The target is the response regulator receiver domain from Gulbenkiania, and the binder is a 76-residue minibinder.

Target sequence: MSGWSGDGNTGMREEHTLRGASILVVDDDLDILELHKSVLEMEGYAVHTAASGSRALQVLDDIETPDLILLDFRMYDMTGVDFLARLEAEHPQLLDQTPVVFLTGMDSVPPSRAAGFIRKLTDLDRFIELVHEYASRRH

Starting binder sequence: SEEEKIIKFFKKVLKIIKEYPEQPKDSDDIELLLQFAFYLYRRLKELEGVDEEEVEEIVEDLEELKELVEEKIKKQ

A model of the two together, with the target as the first chain:
Amino acid sequence: MSGWSGDGNTGMREEHTLRGASILVVDDDLDILELHKSVLEMEGYAVHTAASGSRALQVLDDIETPDLILLDFRMYDMTGVDFLARLEAEHPQLLDQTPVVFLTGMDSVPPSRAAGFIRKLTDLDRFIELVHEYASRRH
Amino acid sequence: SEEEKIIKFFKKVLKIIKEYPEQPKDSDDIELLLQFAFYLYRRLKELEGVDEEEVEEIVEDLEELKELVEEKIKKQ
């Protein structure tokens, strides 16, 4: 039984149906990475982390497919666009199932297969709402 | 307990802000850290049975953090 996909059929229970949904957070600032992990865990998510794009690709080999990938757009080893290219090559069906959302200080990002982006200074309550919306897109 | 987890996390954010560089690579990061601190305070206030002295201590810490962040931004 795949309780995480296709079963969110009523809006009034969305928060309950997302309890335990999984998120991979990728950010090369270890303090920011840990803080995002902590906040999302307090909201009920299962959170995996990676401190680089390369490490994130390795983590994806070892975990069940996450419901959402949150990715710092500009990392020391690669950009978000570079990450998506590597992801398509190494996990070719993942983008069909899992939204990838960039975290960025900029007003826009280059066109890509990412589901969207969230600005870093987005209010934290709004950030949590956006994460909920993206994670609920059960691909 | 959930109270203890929130207080521990808040103390971690406090330490990070106090030690954060005056000239950070991303000027937005210090304000982001403050947003984490206020979020944790709000979560703490939502809990029942929280020790009021601990809440007052957190409020004092938040006021100090706000002044510190304003000074760091002003110097940039």

Everything below, structures and outcomes alike, was computed rather than measured: the verdicts on binding are in silico predictions that rest on a model's own scoring of the interface.

The first mutant carried Ile16Leu/Glu46Arg. Ile16, on the binder's first helix, rested against the target's Asp31, while Glu46, near the end of the second helix, had no steady partner. Owing to Ile16Leu/Glu46Arg, the complex was predicted to strengthen, and the mutant became the running best. Leu16 kept the contact with Asp31, and Arg46 came just within reach of the target's Asp125. Elsewhere, binder Gln35 now lay against Leu121 and binder Arg42 paired with Asp123. A plausible reason is charge: a basic residue suits this acidic edge better than an acidic one, although the two changes were not separated.

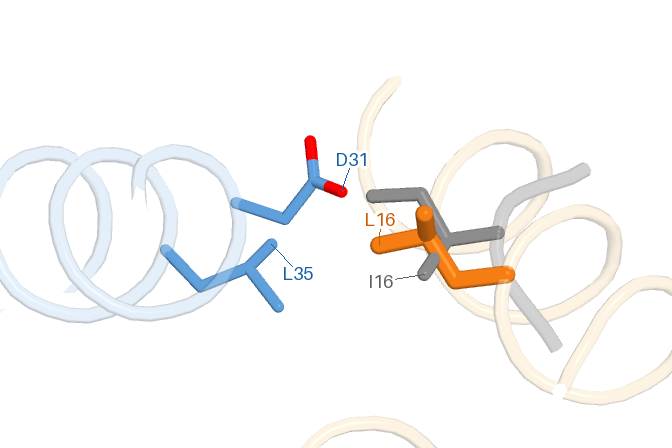
Close-up of Ile16Leu, with the old side chain in gray, the new one in orange and the target's Asp31 and Leu35 in blue. Throughout, dashed lines are the polar contacts of just the one model drawn; the text follows the consensus of the predictions, so the two can differ.

Next came Asp29Tyr/Arg43His, both on the second helix. Binder Asp29 sat near the target's own Asp29, an unfavorable pairing of like charges, but also formed a salt bridge with Lys120. Arg43 packed against Met42, hydrogen-bonded to its backbone and formed a salt bridge with Glu43. The complex formed by the target and the binder bearing Asp29Tyr/Arg43His was likely looser than with the running best, so neither change was kept. Tyr29 packed on Ile32, and His43 held on to Met42 alone. Binder Lys25 gained a salt bridge with the target's Asp29, but Arg42 lost its one with Asp123. The likely cost was in charge pairs, which the new contacts did not repay.

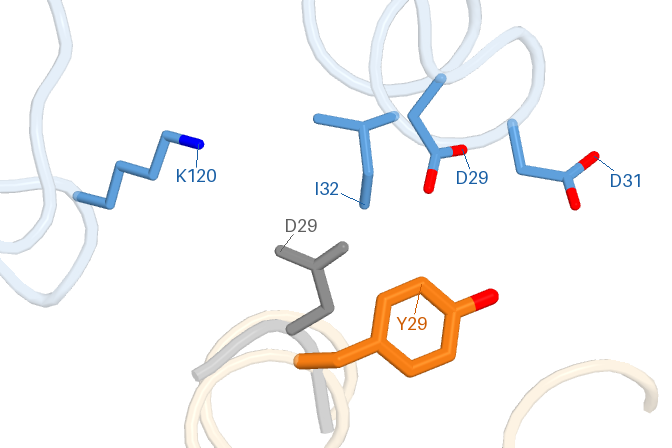
Close-up of Asp29Tyr beside the target's Asp29, Asp31, Ile32 and Lys120.

The following mutant combined Asp26Tyr/Glu31Asp. Asp26, in the loop between the helices, formed a salt bridge with the target's Lys120; Glu31, early in the second helix, lay against Leu121. In our computational screen, Asp26Tyr/Glu31Asp was predicted to weaken binding severely, and the running best stood. The model could not place the mutant's interface reliably, so there are no new contacts to interpret. Tyr26 does lack the negative charge that had faced Lys120, which may have contributed.

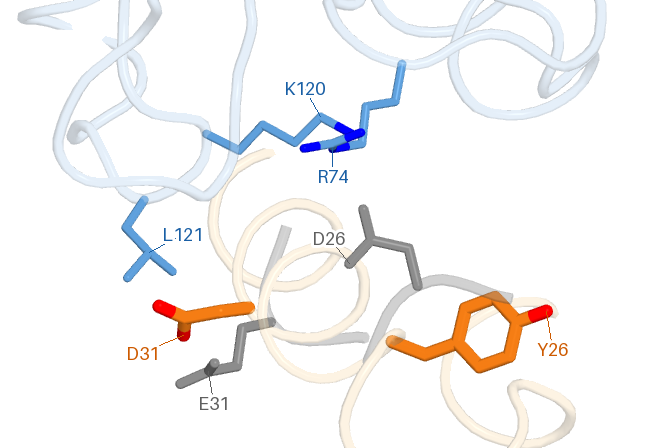
Close-up of Glu31Asp and Asp26Tyr near the target's Arg74, Lys120 and Leu121.

Leu33Phe/Gln35Glu/Phe36Leu altered three neighbors on the second helix. Leu33 packed on the target's Ile32. Gln35 touched Leu121 and Leu124 and hydrogen-bonded to the backbone of Leu121. Phe36 filled a patch made by Leu35, His36, Val39 and Leu124. Annotation for the binder: Leu33Phe/Gln35Glu/Phe36Leu was expected to make it bind the target much worse, and it was dropped. Again the predicted placement was too uncertain to read. Putting a negative charge at 35, close to an acidic stretch of the target, is one likely problem, but the blame cannot be divided among the three.

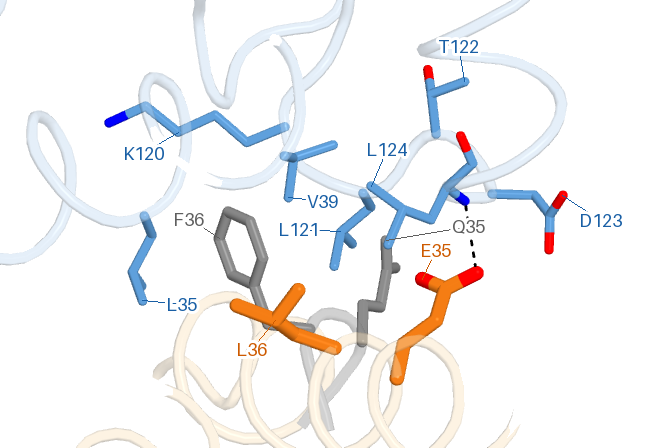
Close-up of Phe36Leu and Gln35Glu with the target's Leu35, Val39, Lys120, Leu121, Thr122, Asp123 and Leu124.

Lys12Arg/Glu31Gln was tried next. Lys12, on the first helix, only grazed the target's Glu34, and Glu31 still lay against Leu121. Introducing Lys12Arg/Glu31Gln into the binder was predicted to increase its affinity for the target, and the mutant became the running best. Arg12 now formed a salt bridge with Asp31, while Gln31 kept its place on Leu121. The new charge pair is the simplest explanation, though the loss of a negative charge at 31 may also have helped.

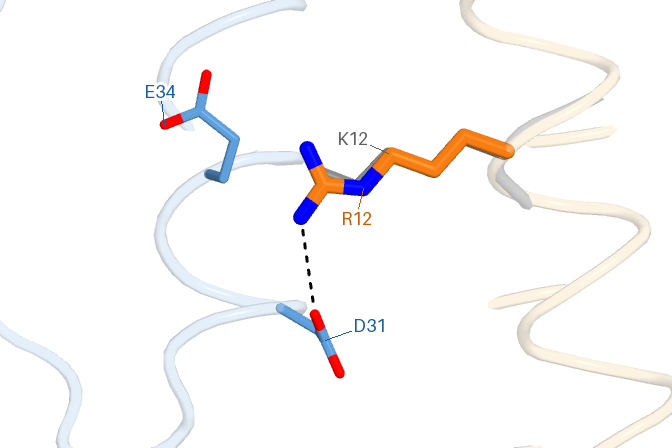
Close-up of Lys12Arg next to the target's Asp31 and Glu34.

Asp28Tyr/Leu32Ala/Gln35Glu returned to the second helix. Asp28 and Gln35 both touched the target's Leu121, with Gln35 also hydrogen-bonded to its backbone, and Leu32 packed on Ile32. Owing to Asp28Tyr/Leu32Ala/Gln35Glu, the complex was predicted to weaken greatly, and the running best was retained. No trustworthy pose emerged. Ala32 offers far less greasy surface than leucine, and Glu35 had now appeared in two poorly ranked mutants, each time in company.

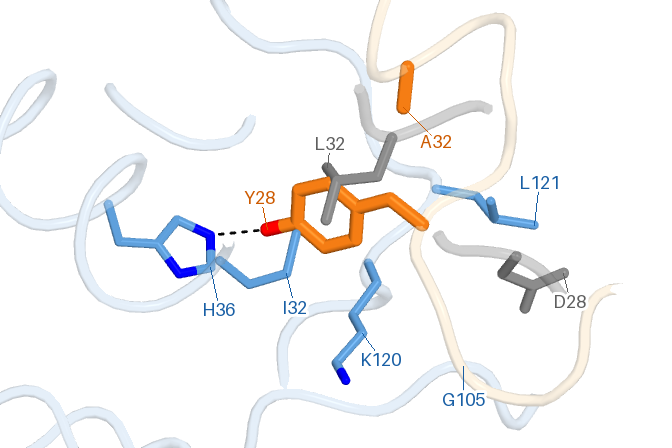
Close-up of Asp28Tyr and Leu32Ala around the target's Ile32, His36, Gly105, Lys120 and Leu121.

Tyr39Phe/Arg42Lys made two conservative changes. Tyr39, midway along the second helix, packed on the target's Val39, Leu124 and Ile128 and hydrogen-bonded to Glu43; Arg42 formed salt bridges with Asp123 and Asp125. The complex formed by the target and the binder bearing Tyr39Phe/Arg42Lys was likely looser than with the running best, and the mutant was set aside. Lys42 kept both salt bridges. Phe39 kept the greasy contacts and added Asp125, but lost the hydrogen bond to Glu43. That missing hydroxyl is the likelier cause.

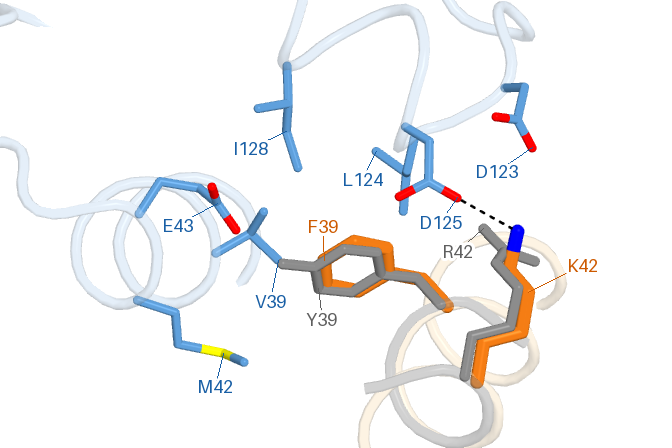
Close-up of Tyr39Phe and Arg42Lys with the target's Val39, Met42, Glu43, Asp123, Leu124, Asp125 and Ile128.

Leu32His/Leu33Phe changed two adjacent leucines, both packed on the target's Ile32. In our computational screen, Leu32His/Leu33Phe was predicted to weaken binding by a wide margin, so the running best was unchanged. His32 stayed on Ile32, touched Lys120 and hydrogen-bonded to its backbone, and Phe33 reached Asp31, Ile32 and Leu35. Yet Val13 came away from Leu35, and Asp26 lost its salt bridge with Lys120. The bulkier, partly polar pair perhaps disturbed the surrounding packing, despite its own added contacts.

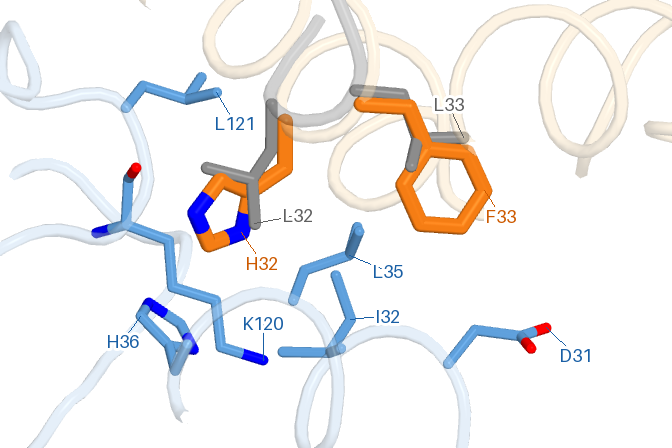
Close-up of Leu32His and Leu33Phe with the target's Asp31, Ile32, Leu35, His36, Lys120 and Leu121.

Phe9Leu/Gln35Leu/Arg42Lys spanned both helices. Phe9, on the first, packed on the target's Leu35, Ser38, Val39 and Met42. Gln35 lay on Leu121 with a hydrogen bond to its backbone, and Arg42 bridged Asp123 and Asp125. Annotation for the binder: Phe9Leu/Gln35Leu/Arg42Lys was expected to make it bind the target better, and this mutant took over as the running best. Leu9 kept only Leu35 and Ser38, Leu35 of the binder stayed on Leu121, and Lys42 held both aspartates. Arg46 gained a salt bridge with Asp125, while Asp26 lost its one with Lys120. An apolar side chain suits Leu121, which may explain part of the gain. Arg42Lys, present here too, is evidently tolerable, which strengthens the suspicion about Tyr39Phe.

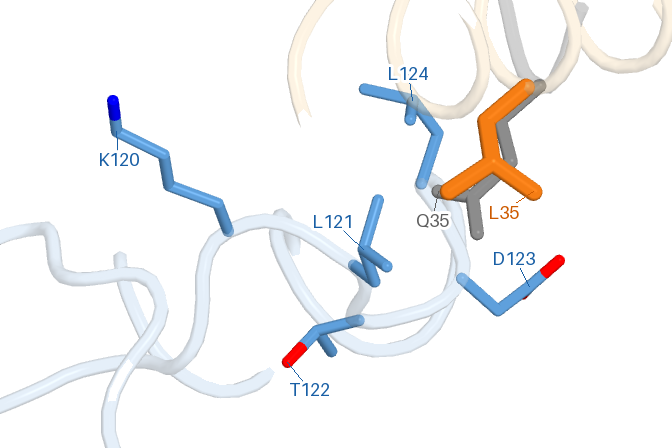
Close-up of Gln35Leu with the target's Lys120, Leu121, Thr122, Asp123 and Leu124.

Ile6Thr/Leu35Asn/Tyr39Leu followed. Ile6, near the start of the first helix, made only light contact with Met42; binder Leu35 packed on Leu121; and Tyr39 had its usual greasy contacts and the hydrogen bond to Glu43. Introducing Ile6Thr/Leu35Asn/Tyr39Leu into the binder was predicted to decrease its affinity for the target sharply, and it was not carried forward. Thr6 still brushed Met42. Asn35 swapped its packing for a hydrogen bond to the backbone of Thr122, and Leu39 kept Val39 and Leu124 but lost Ile128 and Glu43. Loss of apolar contact and of a polar partner probably both counted.

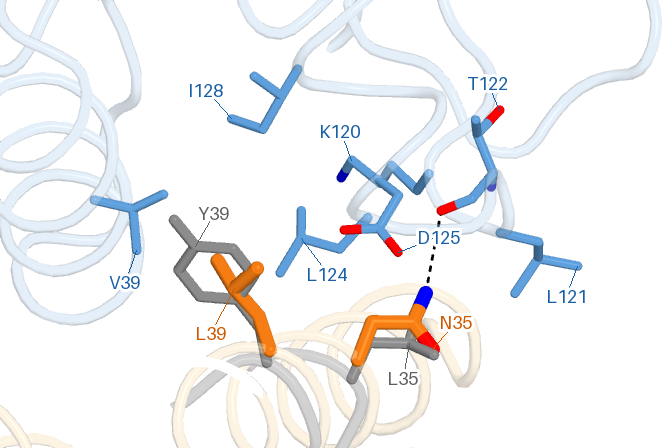
Close-up of Tyr39Leu and Leu35Asn with the target's Val39, Lys120, Leu121, Thr122, Leu124, Asp125 and Ile128.

Lys42Arg/Arg43Phe reworked the basic pair on the second helix. Lys42 bridged the target's Asp123 and Asp125, and Arg43 served Met42 and Glu43. Owing to Lys42Arg/Arg43Phe, the complex was predicted to weaken greatly, and the running best held. The pose was too unsure to show contacts. Since arginine had worked at 42 in earlier running bests, the suspect is Phe43, which cannot pair with Glu43.

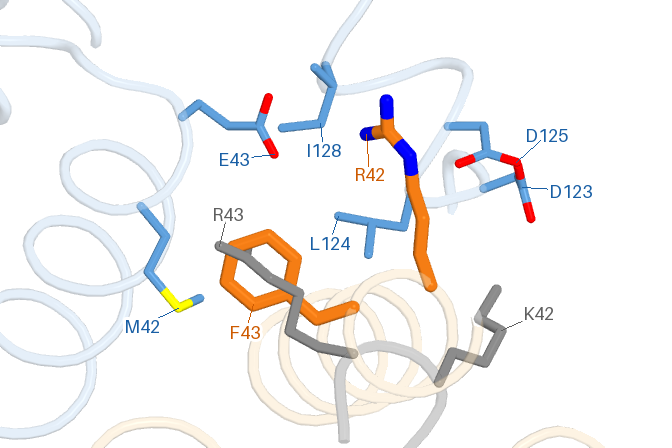
Close-up of Lys42Arg and Arg43Phe near the target's Met42, Glu43, Asp123, Leu124, Asp125 and Ile128.

Leu32Gln/Tyr39Leu again touched two central positions, Leu32 on Ile32 and Tyr39 on Val39, Leu124, Ile128 and Glu43. The complex formed by the target and the binder bearing Leu32Gln/Tyr39Leu was likely far looser than with the running best, and it was discarded. No contacts could be read with confidence. A polar side chain at 32 fits poorly against isoleucine, and Leu39 cannot form tyrosine's hydrogen bond.

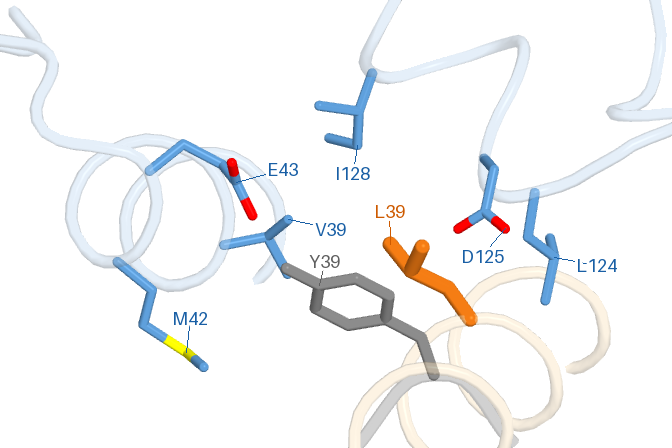
Close-up of Tyr39Leu with the target's Val39, Met42, Glu43, Leu124, Asp125 and Ile128.

Val13Phe/Gln31Ile paired a first-helix change with one on the second. Val13 packed on the target's Leu35, and Gln31 on Leu121. In our computational screen, Val13Phe/Gln31Ile was predicted to weaken binding strongly, leaving the running best in place. Phe13 touched Glu34 as well as Leu35, and Ile31 remained on Leu121. Arg12, however, switched its salt bridge from Asp31 to Glu34, binder Leu35 left Leu121, and Phe36 left His36. The larger ring at 13 may have displaced its neighbors.

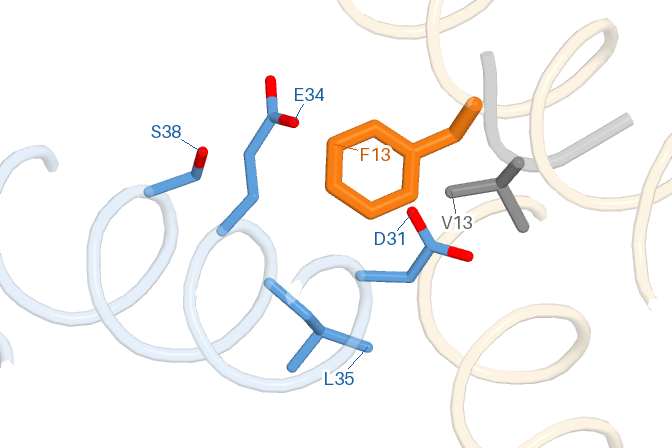
Close-up of Val13Phe with the target's Asp31, Glu34, Leu35 and Ser38.

Leu9Met/Tyr39Asn came next. Leu9 packed on the target's Leu35 and Ser38, and Tyr39 held its familiar set. Annotation for the binder: Leu9Met/Tyr39Asn was expected to make it bind the target much worse, so it went no further. Met9 traded Leu35 for Met42, Asn39 kept only Leu124, and Lys42 lost its salt bridge with Asp125. A small polar side chain at 39 probably gave up too much apolar contact.

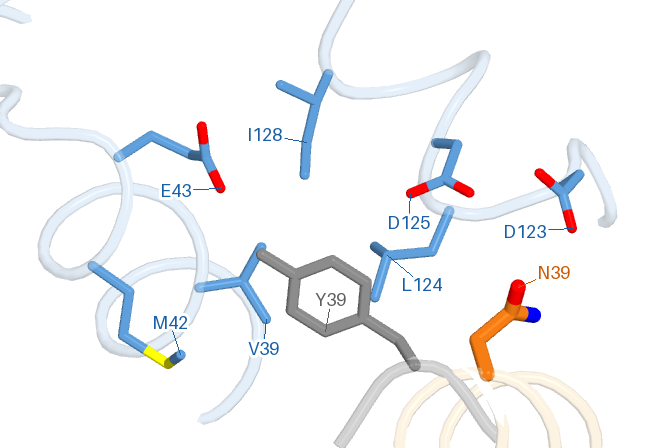
Close-up of Tyr39Asn with the target's Val39, Met42, Glu43, Asp123, Leu124, Asp125 and Ile128.

Lys5Met/Tyr39Leu/Lys42Arg began from a Lys5 with no steady contact, a well-anchored Tyr39, and Lys42 on its two aspartates. Introducing Lys5Met/Tyr39Leu/Lys42Arg into the binder was predicted to decrease its affinity for the target markedly, and the running best remained. Met5 gained Met42, but Leu39 touched only Val39 and Phe127, and Arg42 exchanged its salt bridges for a hydrogen bond to the backbone of Asp125. Binder Leu35 and Phe36 also lost contacts, with Leu121 and Leu124. The lost charge pairs and tyrosine contacts are a reasonable explanation.

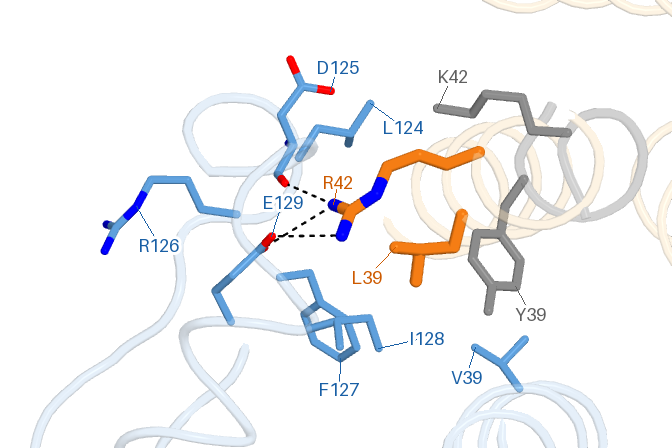
Close-up of Tyr39Leu and Lys42Arg with the target's Val39, Leu124, Asp125, Arg126, Phe127, Ile128 and Glu129.

Asp28Glu/Phe36Met/Tyr39Phe altered one marginal and two central residues: Asp28 skimmed Gly105 and Leu121, Phe36 covered Leu35, His36, Val39 and Leu124, and Tyr39 again held Glu43. Owing to Asp28Glu/Phe36Met/Tyr39Phe, the complex was predicted to weaken greatly, and the mutant was rejected. Glu28 added a light touch on Lys120, Met36 kept only Leu35 and His36, and Phe39 packed well without its hydrogen bond. Arg46 also lost Asp125. Lost aromatic packing at 36 and the missing hydroxyl at 39 are both credible causes.

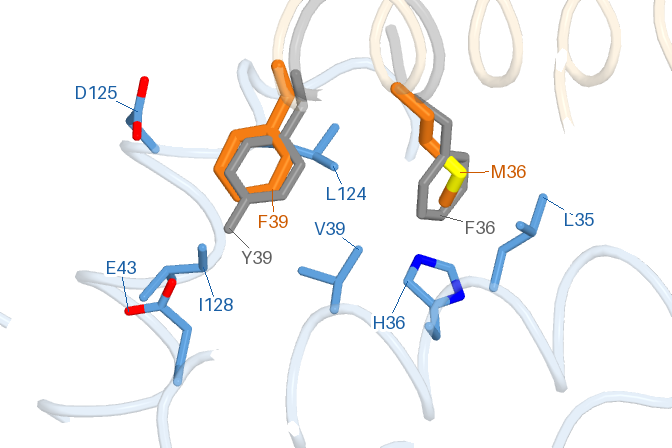
Close-up of Tyr39Phe and Phe36Met with the target's Leu35, His36, Val39, Glu43, Leu124, Asp125 and Ile128.

The overall best was therefore the Phe9Leu/Gln35Leu/Arg42Lys mutant, built on the two earlier gains. It was predicted to bind far better than the starting design, with a confidently modelled interface.

Final binder sequence: SEEEKIIKLFKRVLKLIKEYPEQPKDSDDIQLLLLFAFYLYKRLKRLEGVDEEEVEEIVEDLEELKELVEEKIKKQ

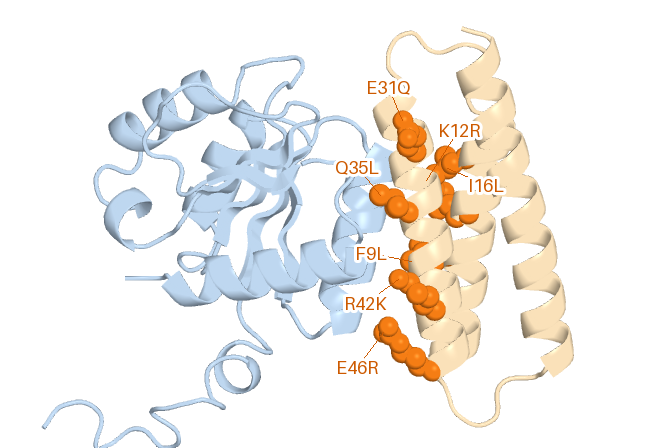
The whole final complex, with the target in pale blue, the binder in pale orange and the side chains that differ from the start as orange spheres.

For this target, the predictions favor a second helix with a greasy center and a basic flank. Tyr39 looks most valuable: phenylalanine, leucine and asparagine all ranked worse there, though always alongside other changes. Phe36 is best left aromatic, and Leu32 and Leu33 best left as leucines against Ile32. Position 35 favors leucine on Leu121; glutamate there is best avoided, and asparagine fared poorly in company. Position 42 needs a positive charge for Asp123 and Asp125, with lysine or arginine both workable; Arg43 suits Met42 and Glu43, and Arg46 suits Asp125. On the first helix, Arg12 answers Asp31, while modest apolar side chains serve at 9, 13 and 16. Asp29 of the binder is worth keeping for Lys120, despite its acidic neighbor. Above all, the predictions advise against adding negative charge near the target's acidic patches, or trading central apolar residues for polar ones.